# Substitutions in a minibinder against an HTH hxlR-type domain-containing protein

The target was an HTH hxlR-type domain-containing protein from Paenibacillaceae.

Target sequence: MFEETEETNRICNNAIAEVLNVIGFKWAFLVIGHLSYGAQRFNQLRRSLNNVSTQSLTVILRNLEEQGVVRREVFATVPVTVEYSLTDKGKDFVNVLKEMHRWGLAWKERPDDAEPDEKLLKEASI

Starting binder sequence: SNVIDKLEKELEEIVNDPSLSAREKKQKILQVLARYMQENPDISQKEQMGLFFKYLDKVEEIEKAAQQ

The predicted pose of the binder on its target:
């Protein structure tokens, strides 16, 4: 009988790594940004990224699809149509980026000698 | 640098373009950053995101001022 505690720990440990992997890819931010405005075909997205190489875009989209951030859909048209869009997970990740920005703004205006809120410091010490 | 100054000048022109909606400004900023990233392979994702949000804030400020 295997232990559920070790599986739960593996899942928790991978959650932060997954976030870092998404934002760690060079083109990922821009791909997610463009797709947040609607689904695009491969060549539309390439043009939005200033004609990034086909190889680079293929690699990034494959990685984002494997992470569940991007959905690739194939339509039976002549010729075949392929579209990329954000999944619900990908749309939710946009909210993570916005929250990082909000947090940065909230602390940007503090005076140099301001003391942090003790409650925030206690909660940040994990 | 001259390259950074040229980039920021282009982004300011987008932000201040009255023919563009806020959504169109944001999409153009993303497109310009993609070009800059190709032309400057040393640019970090930190710098990219920093520039995006800097000019996103300016777009939002202009939209708020137009409502007053």
């Amino acid at each position: 009988m295997f232990e559920e505690t070790e599986e739960t720990n593996r899942i928790c440990n991978n959650a932060i790594a997954e976030v870092l992997n998404v934002i760690g890819f060079k083109w990922a931010f821009l791909v997610i940004g463009h797709l947040s405005y609607g689904a695009q075909r491969f060549n539309q997205l390439r043009r939005s990224l200033n004609n990034v190489s086909t190889q680079s875009l293929t690699v990034i989209l494959r990685n984002l699809e494997e992470q569940g951030v991007v959905r690739r859909e194939v339509f039976a048209t002549v010729p075949v149509t392929v579209e990329y869009s954000l999944t619900d997970k990908g749309k939710d990740f946009v909210n993570v980026l916005k929250e990082m920005h909000r947090w940065g703004l909230a602390w940007k205006e503090r005076p140099d000698d301001a003391e942090p809120d003790e409650k925030l410091l206690k909660e940040a010490s994990i | 640098s001259n390259v950074i100054d040229k980039l920021e000048k282009e982004l300011e022109e987008i932000v201040n373009d009255p023919s563009l909606s806020a959504r169109e400004k944001k999409q153009k900023i993303l497109q310009v950053l993609a070009r800059y990233m190709q032309e400057n392979p040393d640019i970090s994702q930190k710098e990219q995101m920093g520039l995006f949000f800097k000019y996103l804030d300016k777009v939002e400020e202009i939209e708020k001022a137009a409502q007053q």

All structures and binding effects described here were computed rather than measured.

## Glutamine 31 to lysine and glutamine 48 to leucine

Both binder glutamines made only marginal contact: Gln31 (helix 2) with target His34, Arg47 and Ser48, and Gln48 (helix 3) with target Lys26, Phe29 and Leu30. With these substitutions, the binder's predicted hold tightened. Lys31 packed against target Ser48, while Leu48 grazed Phe29. Neither could be credited alone, and both entered the parent sequence, the basis for subsequent variants.

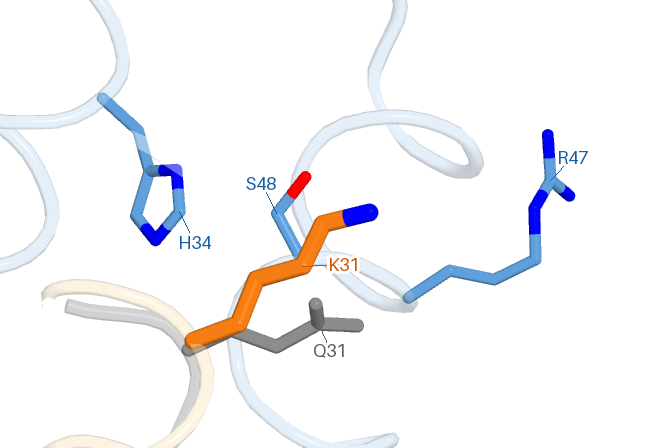
Glutamine 31 (gray) to lysine (orange), with target His34, Arg47 and Ser48 (blue). Dashes in these pictures mark polar contacts in a single prediction; the text goes by what most predictions agree on, which may be fewer bonds.

## Leucine 30 to glycine

Binder Leu30, in helix 2, rested against target Gly33, His34 and Tyr37. Carrying glycine, the binder formed a weaker modelled interaction than the parent sequence, which was retained. Gly30 only skimmed the target, suggesting a loss of hydrophobic packing that new contacts nearby could not offset.

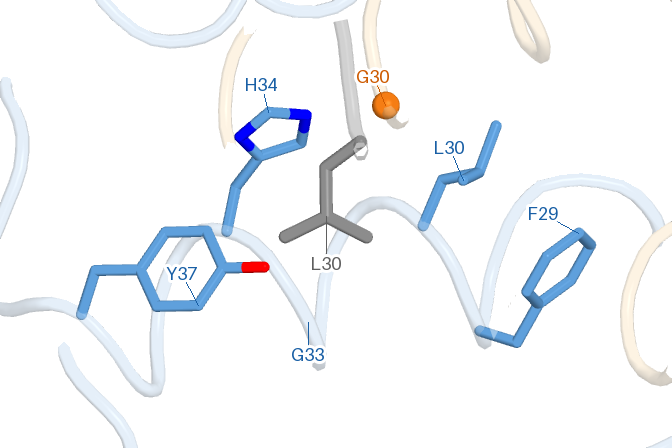
Leucine 30 to glycine, with target Gly33, His34 and Tyr37.

## Phenylalanine 52 to tyrosine

Binder Phe52, in helix 3, lay against target Phe29. The tyrosine variant was a stronger predicted binder and became the parent sequence. Tyr52 kept the aromatic contact and added a hydrogen bond to target Tyr37, a plausible source of the gain. Binder Met37 also reached target Leu30.

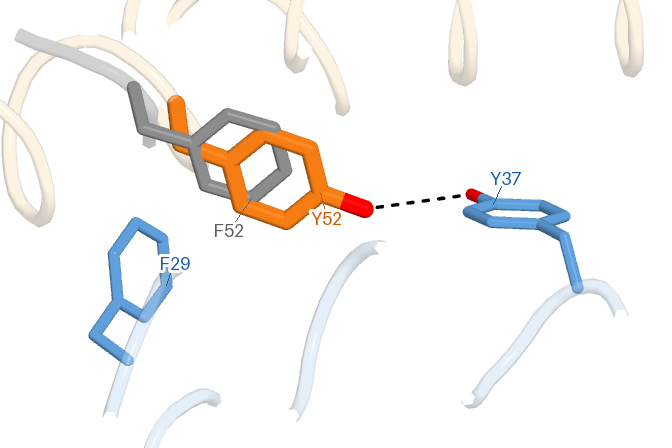
Phenylalanine 52 to tyrosine, with target Phe29 and Tyr37.

## Methionine 37 to leucine

Binder Met37, in helix 2, touched target Lys26, Trp27 and Leu30. When it came to leucine, predicted binding worsened, and methionine stayed. Leu37 missed target Leu30, and binder Gln45 lost hydrogen bonds to the target backbone, although new bonds formed to target Lys26. The shorter, branched side chain may have shifted how the binder sat.

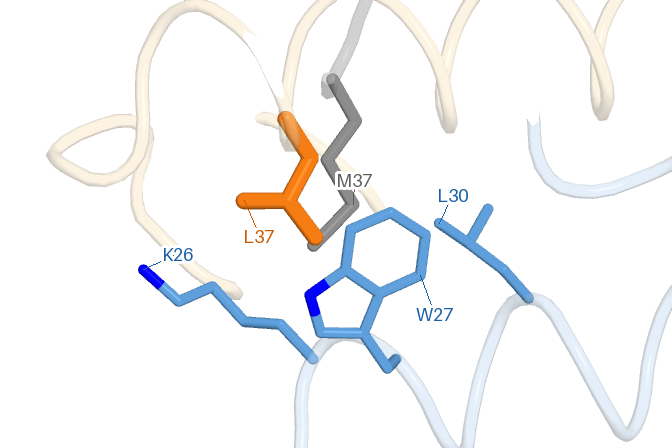
Methionine 37 to leucine, with target Lys26, Trp27 and Leu30.

## Lysine 31 to glutamate and methionine 49 to isoleucine

Binder Lys31 contacted target His34, while Met49, in helix 3, met target Phe29. Computed binding went down for this pair, which was dropped. Ile49 still met Phe29, but Glu31 scarcely reached target His34 and Ser48. Lost packing or the reversed charge may have mattered, though this variant did not separate the substitutions.

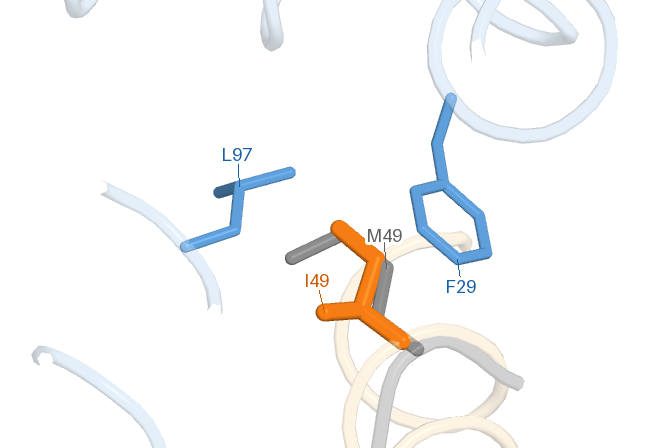
Methionine 49 to isoleucine, with target Phe29 and Leu97.

## Glutamine 27 to lysine and leucine 33 to phenylalanine

In binder helix 2, Gln27 packed against target Tyr37 and Leu33 brushed target Leu30. With both replaced, the predicted hold loosened greatly, and the parent sequence stood. Lys27 largely withdrew from Tyr37, Phe33 pressed on target Leu30, and binder Gln38 and Gln45 lost hydrogen bonds to the target backbone. Either the new charge or the bulky ring could have disturbed the fit.

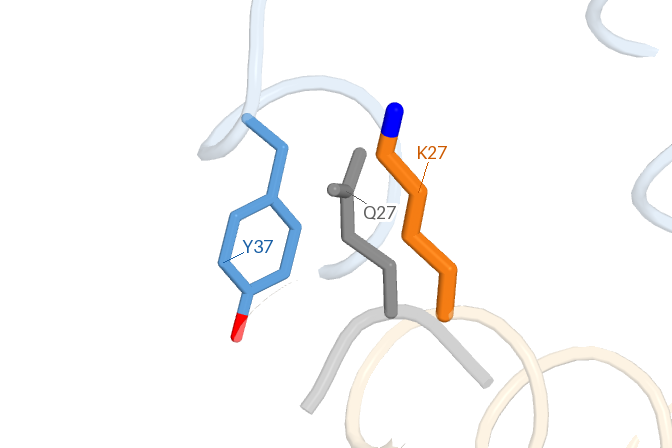
Glutamine 27 to lysine, with target Tyr37.

## Leucine 11 to isoleucine and glutamine 27 to isoleucine

Binder Leu11, in helix 1, had no consistent target contact, whereas Gln27 lay on target Tyr37. Carrying both isoleucines, the binder formed a stronger predicted interaction and became the parent sequence. Ile11 remained outside the interface, Ile27 kept the Tyr37 contact, and binder Phe53 gained one with target Phe29. A nonpolar side chain may have suited the tyrosine ring, but neither substitution was tested alone.

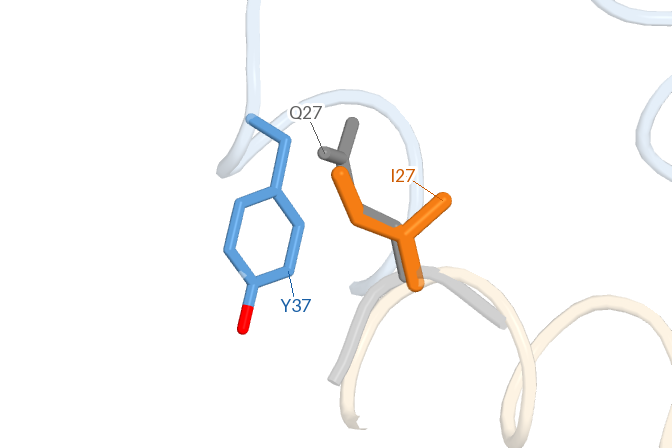
Glutamine 27 to isoleucine, with target Tyr37.

## Isoleucine 27 to methionine and glutamine 45 to methionine

Binder Ile27 touched target Tyr37, and Gln45, in helix 3, hydrogen-bonded to the backbone of target Phe25, Ala28 and Phe29. The double variant was a far weaker predicted binder and was discarded. Met27 still packed against Tyr37 and Met45 against Phe29, but the hydrogen bonds vanished. Losing the amide was the likely cost, although position 27 may have contributed.

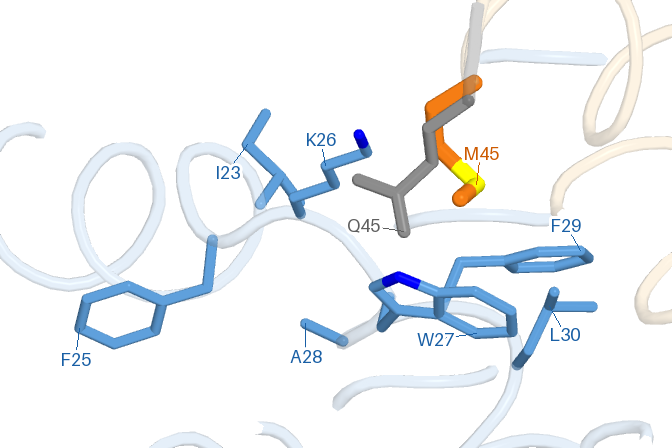
Glutamine 45 to methionine, with target Phe25, Ala28 and Phe29.

## Methionine 49 to alanine and tyrosine 52 to tryptophan

Binder Met49 and Tyr52 both leaned on target Phe29. For this pair, modelled binding became much worse, and neither substitution was kept. Both new residues touched Phe29, and Trp52 reached target Gly33, but binder Gln45 lost hydrogen bonds to the target backbone. Redistributing bulk around Phe29 may have displaced helix 3.

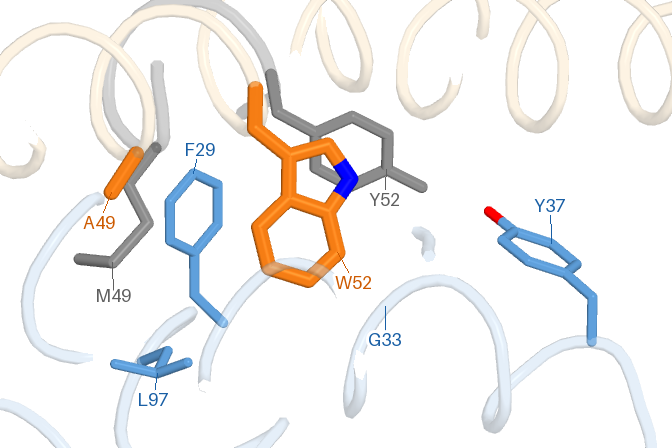
Methionine 49 to alanine and tyrosine 52 to tryptophan, with target Phe29 and Gly33.

## Leucine 30 to threonine

Binder Leu30 sat among target Phe29, Gly33, His34 and Tyr37. The prediction for threonine put binding sharply down, so leucine remained. Thr30 made only glancing contacts, and binder Arg23, Ile27 and Lys31 lost packing against target Tyr37 or His34. Like glycine, threonine was probably too small and insufficiently hydrophobic for this site.

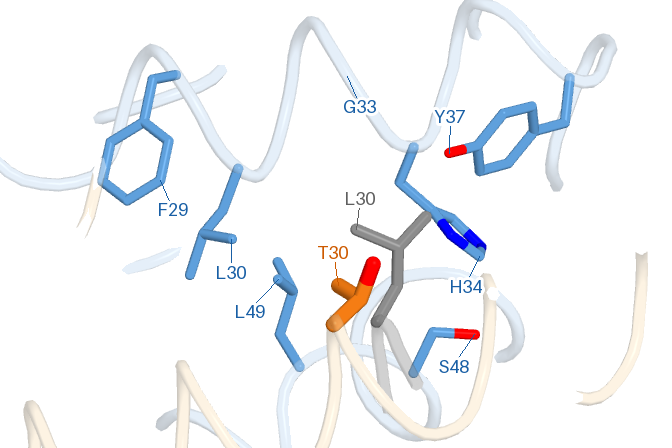
Leucine 30 to threonine, with target Phe29, Gly33, His34 and Tyr37.

## Lysine 26 to glycine

Binder Lys26, in helix 2, rested on target Tyr37. With glycine, the predicted hold tightened, and the substitution joined the parent sequence. Gly26 hardly touched Tyr37, while binder Met37 gained contact with target Leu30 and Met49 with target Leu97. The local contacts did not explain the gain, though removing the lysine perhaps let the binder settle more closely elsewhere.

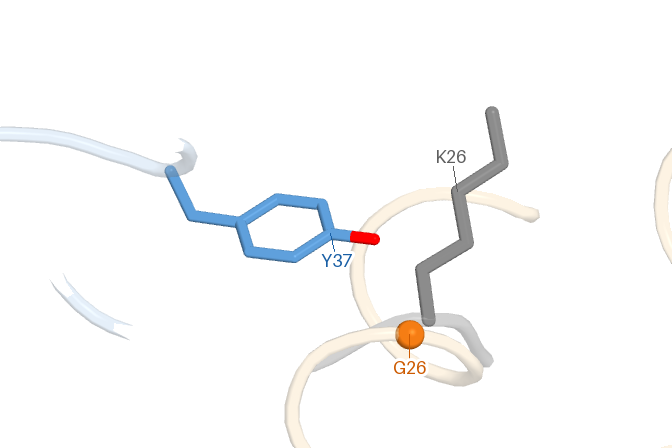
Lysine 26 to glycine, with target Tyr37.

## Methionine 49 to phenylalanine

Binder Met49 contacted target Phe29 and Leu97. Carrying phenylalanine, the binder formed a far weaker computed interaction, and the variant was set aside. Phe49 kept both contacts and added target Met100, but binder Phe53 lost Phe29. The rigid ring may have crowded the site despite touching more of it.

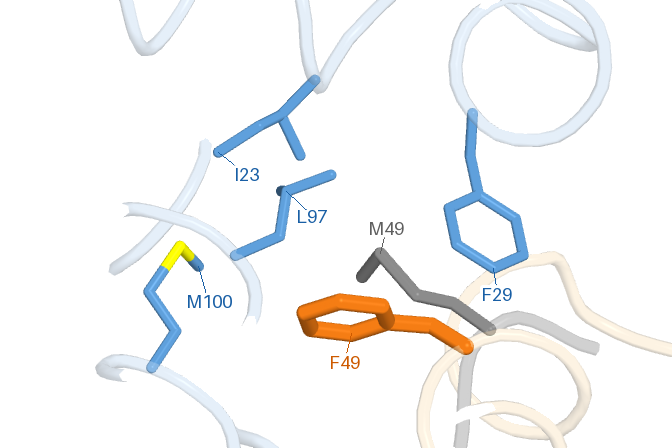
Methionine 49 to phenylalanine, with target Phe29, Leu97 and Met100.

## Lysine 46 to tyrosine and methionine 49 to isoleucine

In binder helix 3, Lys46 had no stable target contact, while Met49 touched target Phe29 and Leu97. This variant was predicted to bind comparably to the parent sequence, which was kept. Tyr46 packed against target Ile23 and hydrogen-bonded to its backbone, while Ile49 lost Leu97 and binder Gln45 lost its bond to target Ala28. Gains and losses may have cancelled, or each been minor.

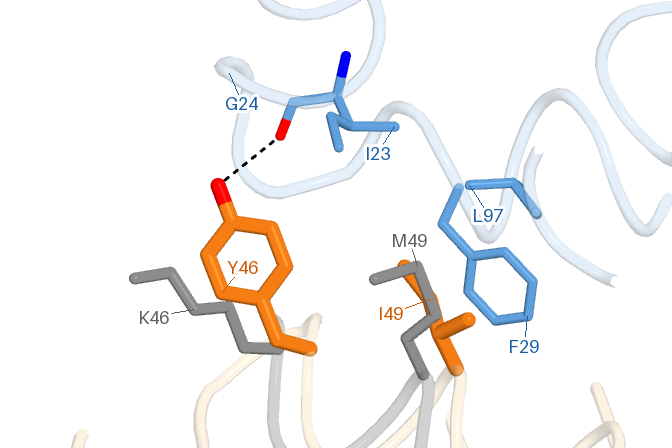
Lysine 46 to tyrosine and methionine 49 to isoleucine, with target Ile23, Phe29 and Leu97.

## Methionine 49 to isoleucine

Binder Met49, against target Phe29 and Leu97, was next replaced alone. With isoleucine, predicted binding stayed about where it was, and methionine was retained. Ile49 held Phe29 and traded Leu97 for target Ile23, apparently an even hydrophobic exchange. This pointed to binder Glu31 in the earlier paired loss, although the parent sequence had since changed.

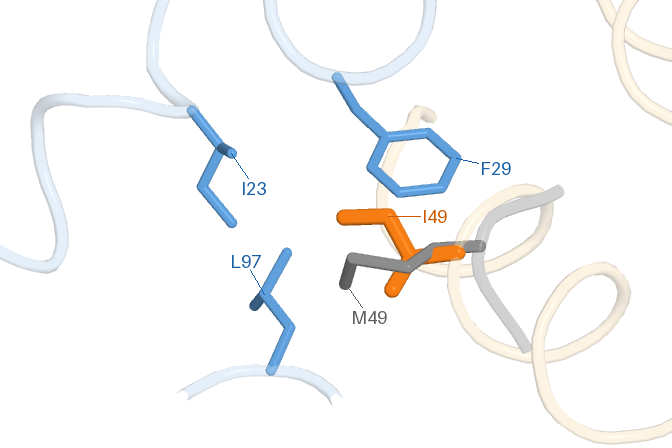
Methionine 49 to isoleucine, with target Ile23, Phe29 and Leu97.

## Serine 44 to threonine

Ser44, in a binder loop, made no lasting target contact. Computed binding was essentially flat for threonine, which was not adopted. Thr44 also stayed off the target, presumably leaving its extra methyl group nothing to engage.

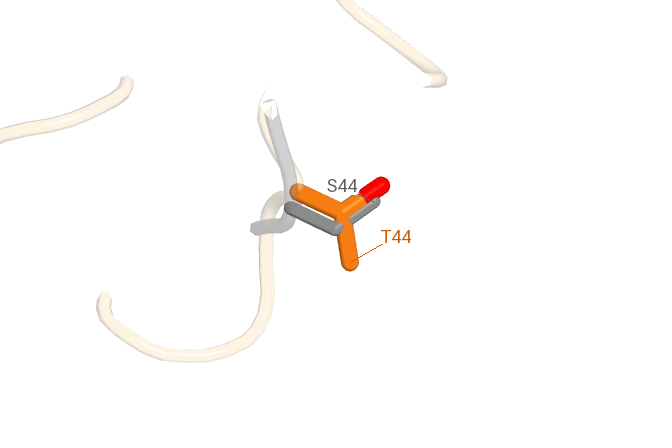
Serine 44 to threonine, with no target residue near enough to show.

## Methionine 49 to isoleucine and glutamate 63 to alanine

Binder Met49 met target Phe29 and Leu97, while Glu63, further along helix 3, had no regular target partner. With both substituted, the predicted hold was about unchanged, and the parent sequence stood. Ile49 kept Phe29 and Ala63 gained no contact, suggesting again that isoleucine was tolerated and that the charge at 63 mattered little.

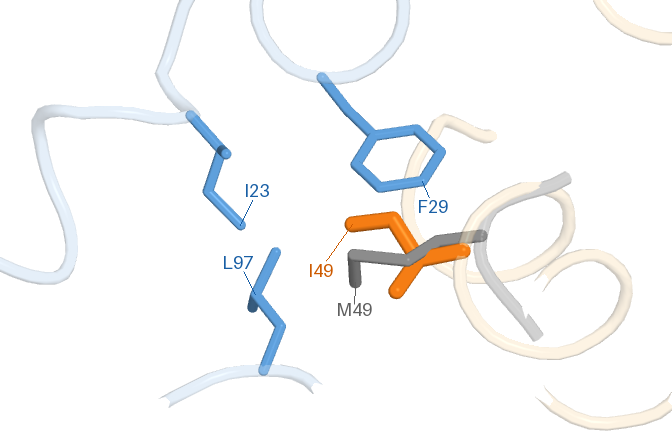
Methionine 49 to isoleucine, with target Ile23, Phe29 and Leu97.

## Leucine 33 to glutamine

Binder Leu33 now packed against target Leu30. Carrying glutamine, the binder roughly matched the parent sequence in modelled binding, and leucine stayed. Gln33 only grazed target Phe29 and Leu30, but binder Leu48 came to rest on both, possibly compensating.

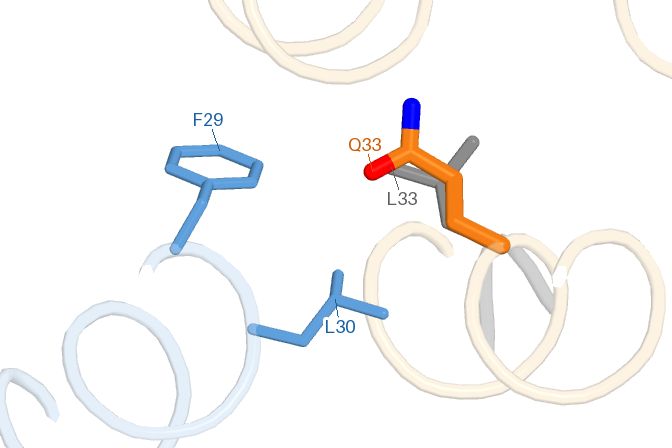
Leucine 33 to glutamine, with target Phe29 and Leu30.

## The final design and what the predictions favored

The best design carried Ile11, Gly26, Ile27, Lys31, Leu48 and Tyr52. It was predicted to bind far better than the starting binder, through a confidently modelled interface.

Final binder sequence: SNVIDKLEKEIEEIVNDPSLSAREKGIKILKVLARYMQENPDISQKELMGLYFKYLDKVEEIEKAAQQ

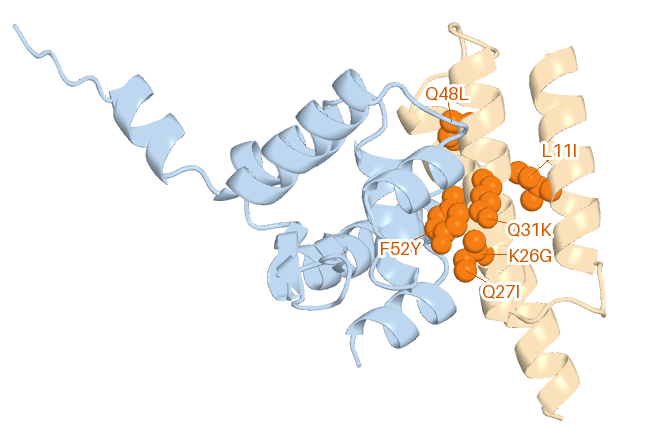
The final complex, with the target pale blue, the binder pale orange and substituted side chains as orange spheres.

On binder helix 2, the predictions favored leucine at 30 against target Gly33, His34 and Tyr37, and flexible methionine at 37 against target Lys26, Trp27 and Leu30. Glycine was preferred to lysine at 26, while Ile27 and Lys31 were supported only as members of pairs.

On helix 3, they favored glutamine at 45, hydrogen-bonded to the target backbone, and methionine or isoleucine at 49 against target Phe29. Position 52 did best with tyrosine, offering a ring to target Phe29 and a hydroxyl to target Tyr37. Binder Arg23, Ala34, Arg35, Gln38, Phe53 and Asp57 also formed the interface but were never varied.

The predictions disfavored glycine or threonine at binder position 30, leucine at 37 and phenylalanine at 49. Less conclusively, paired variants argued against a negative charge at 31, losing the amide at 45, and combining Lys27 with Phe33 or Ala49 with Trp52.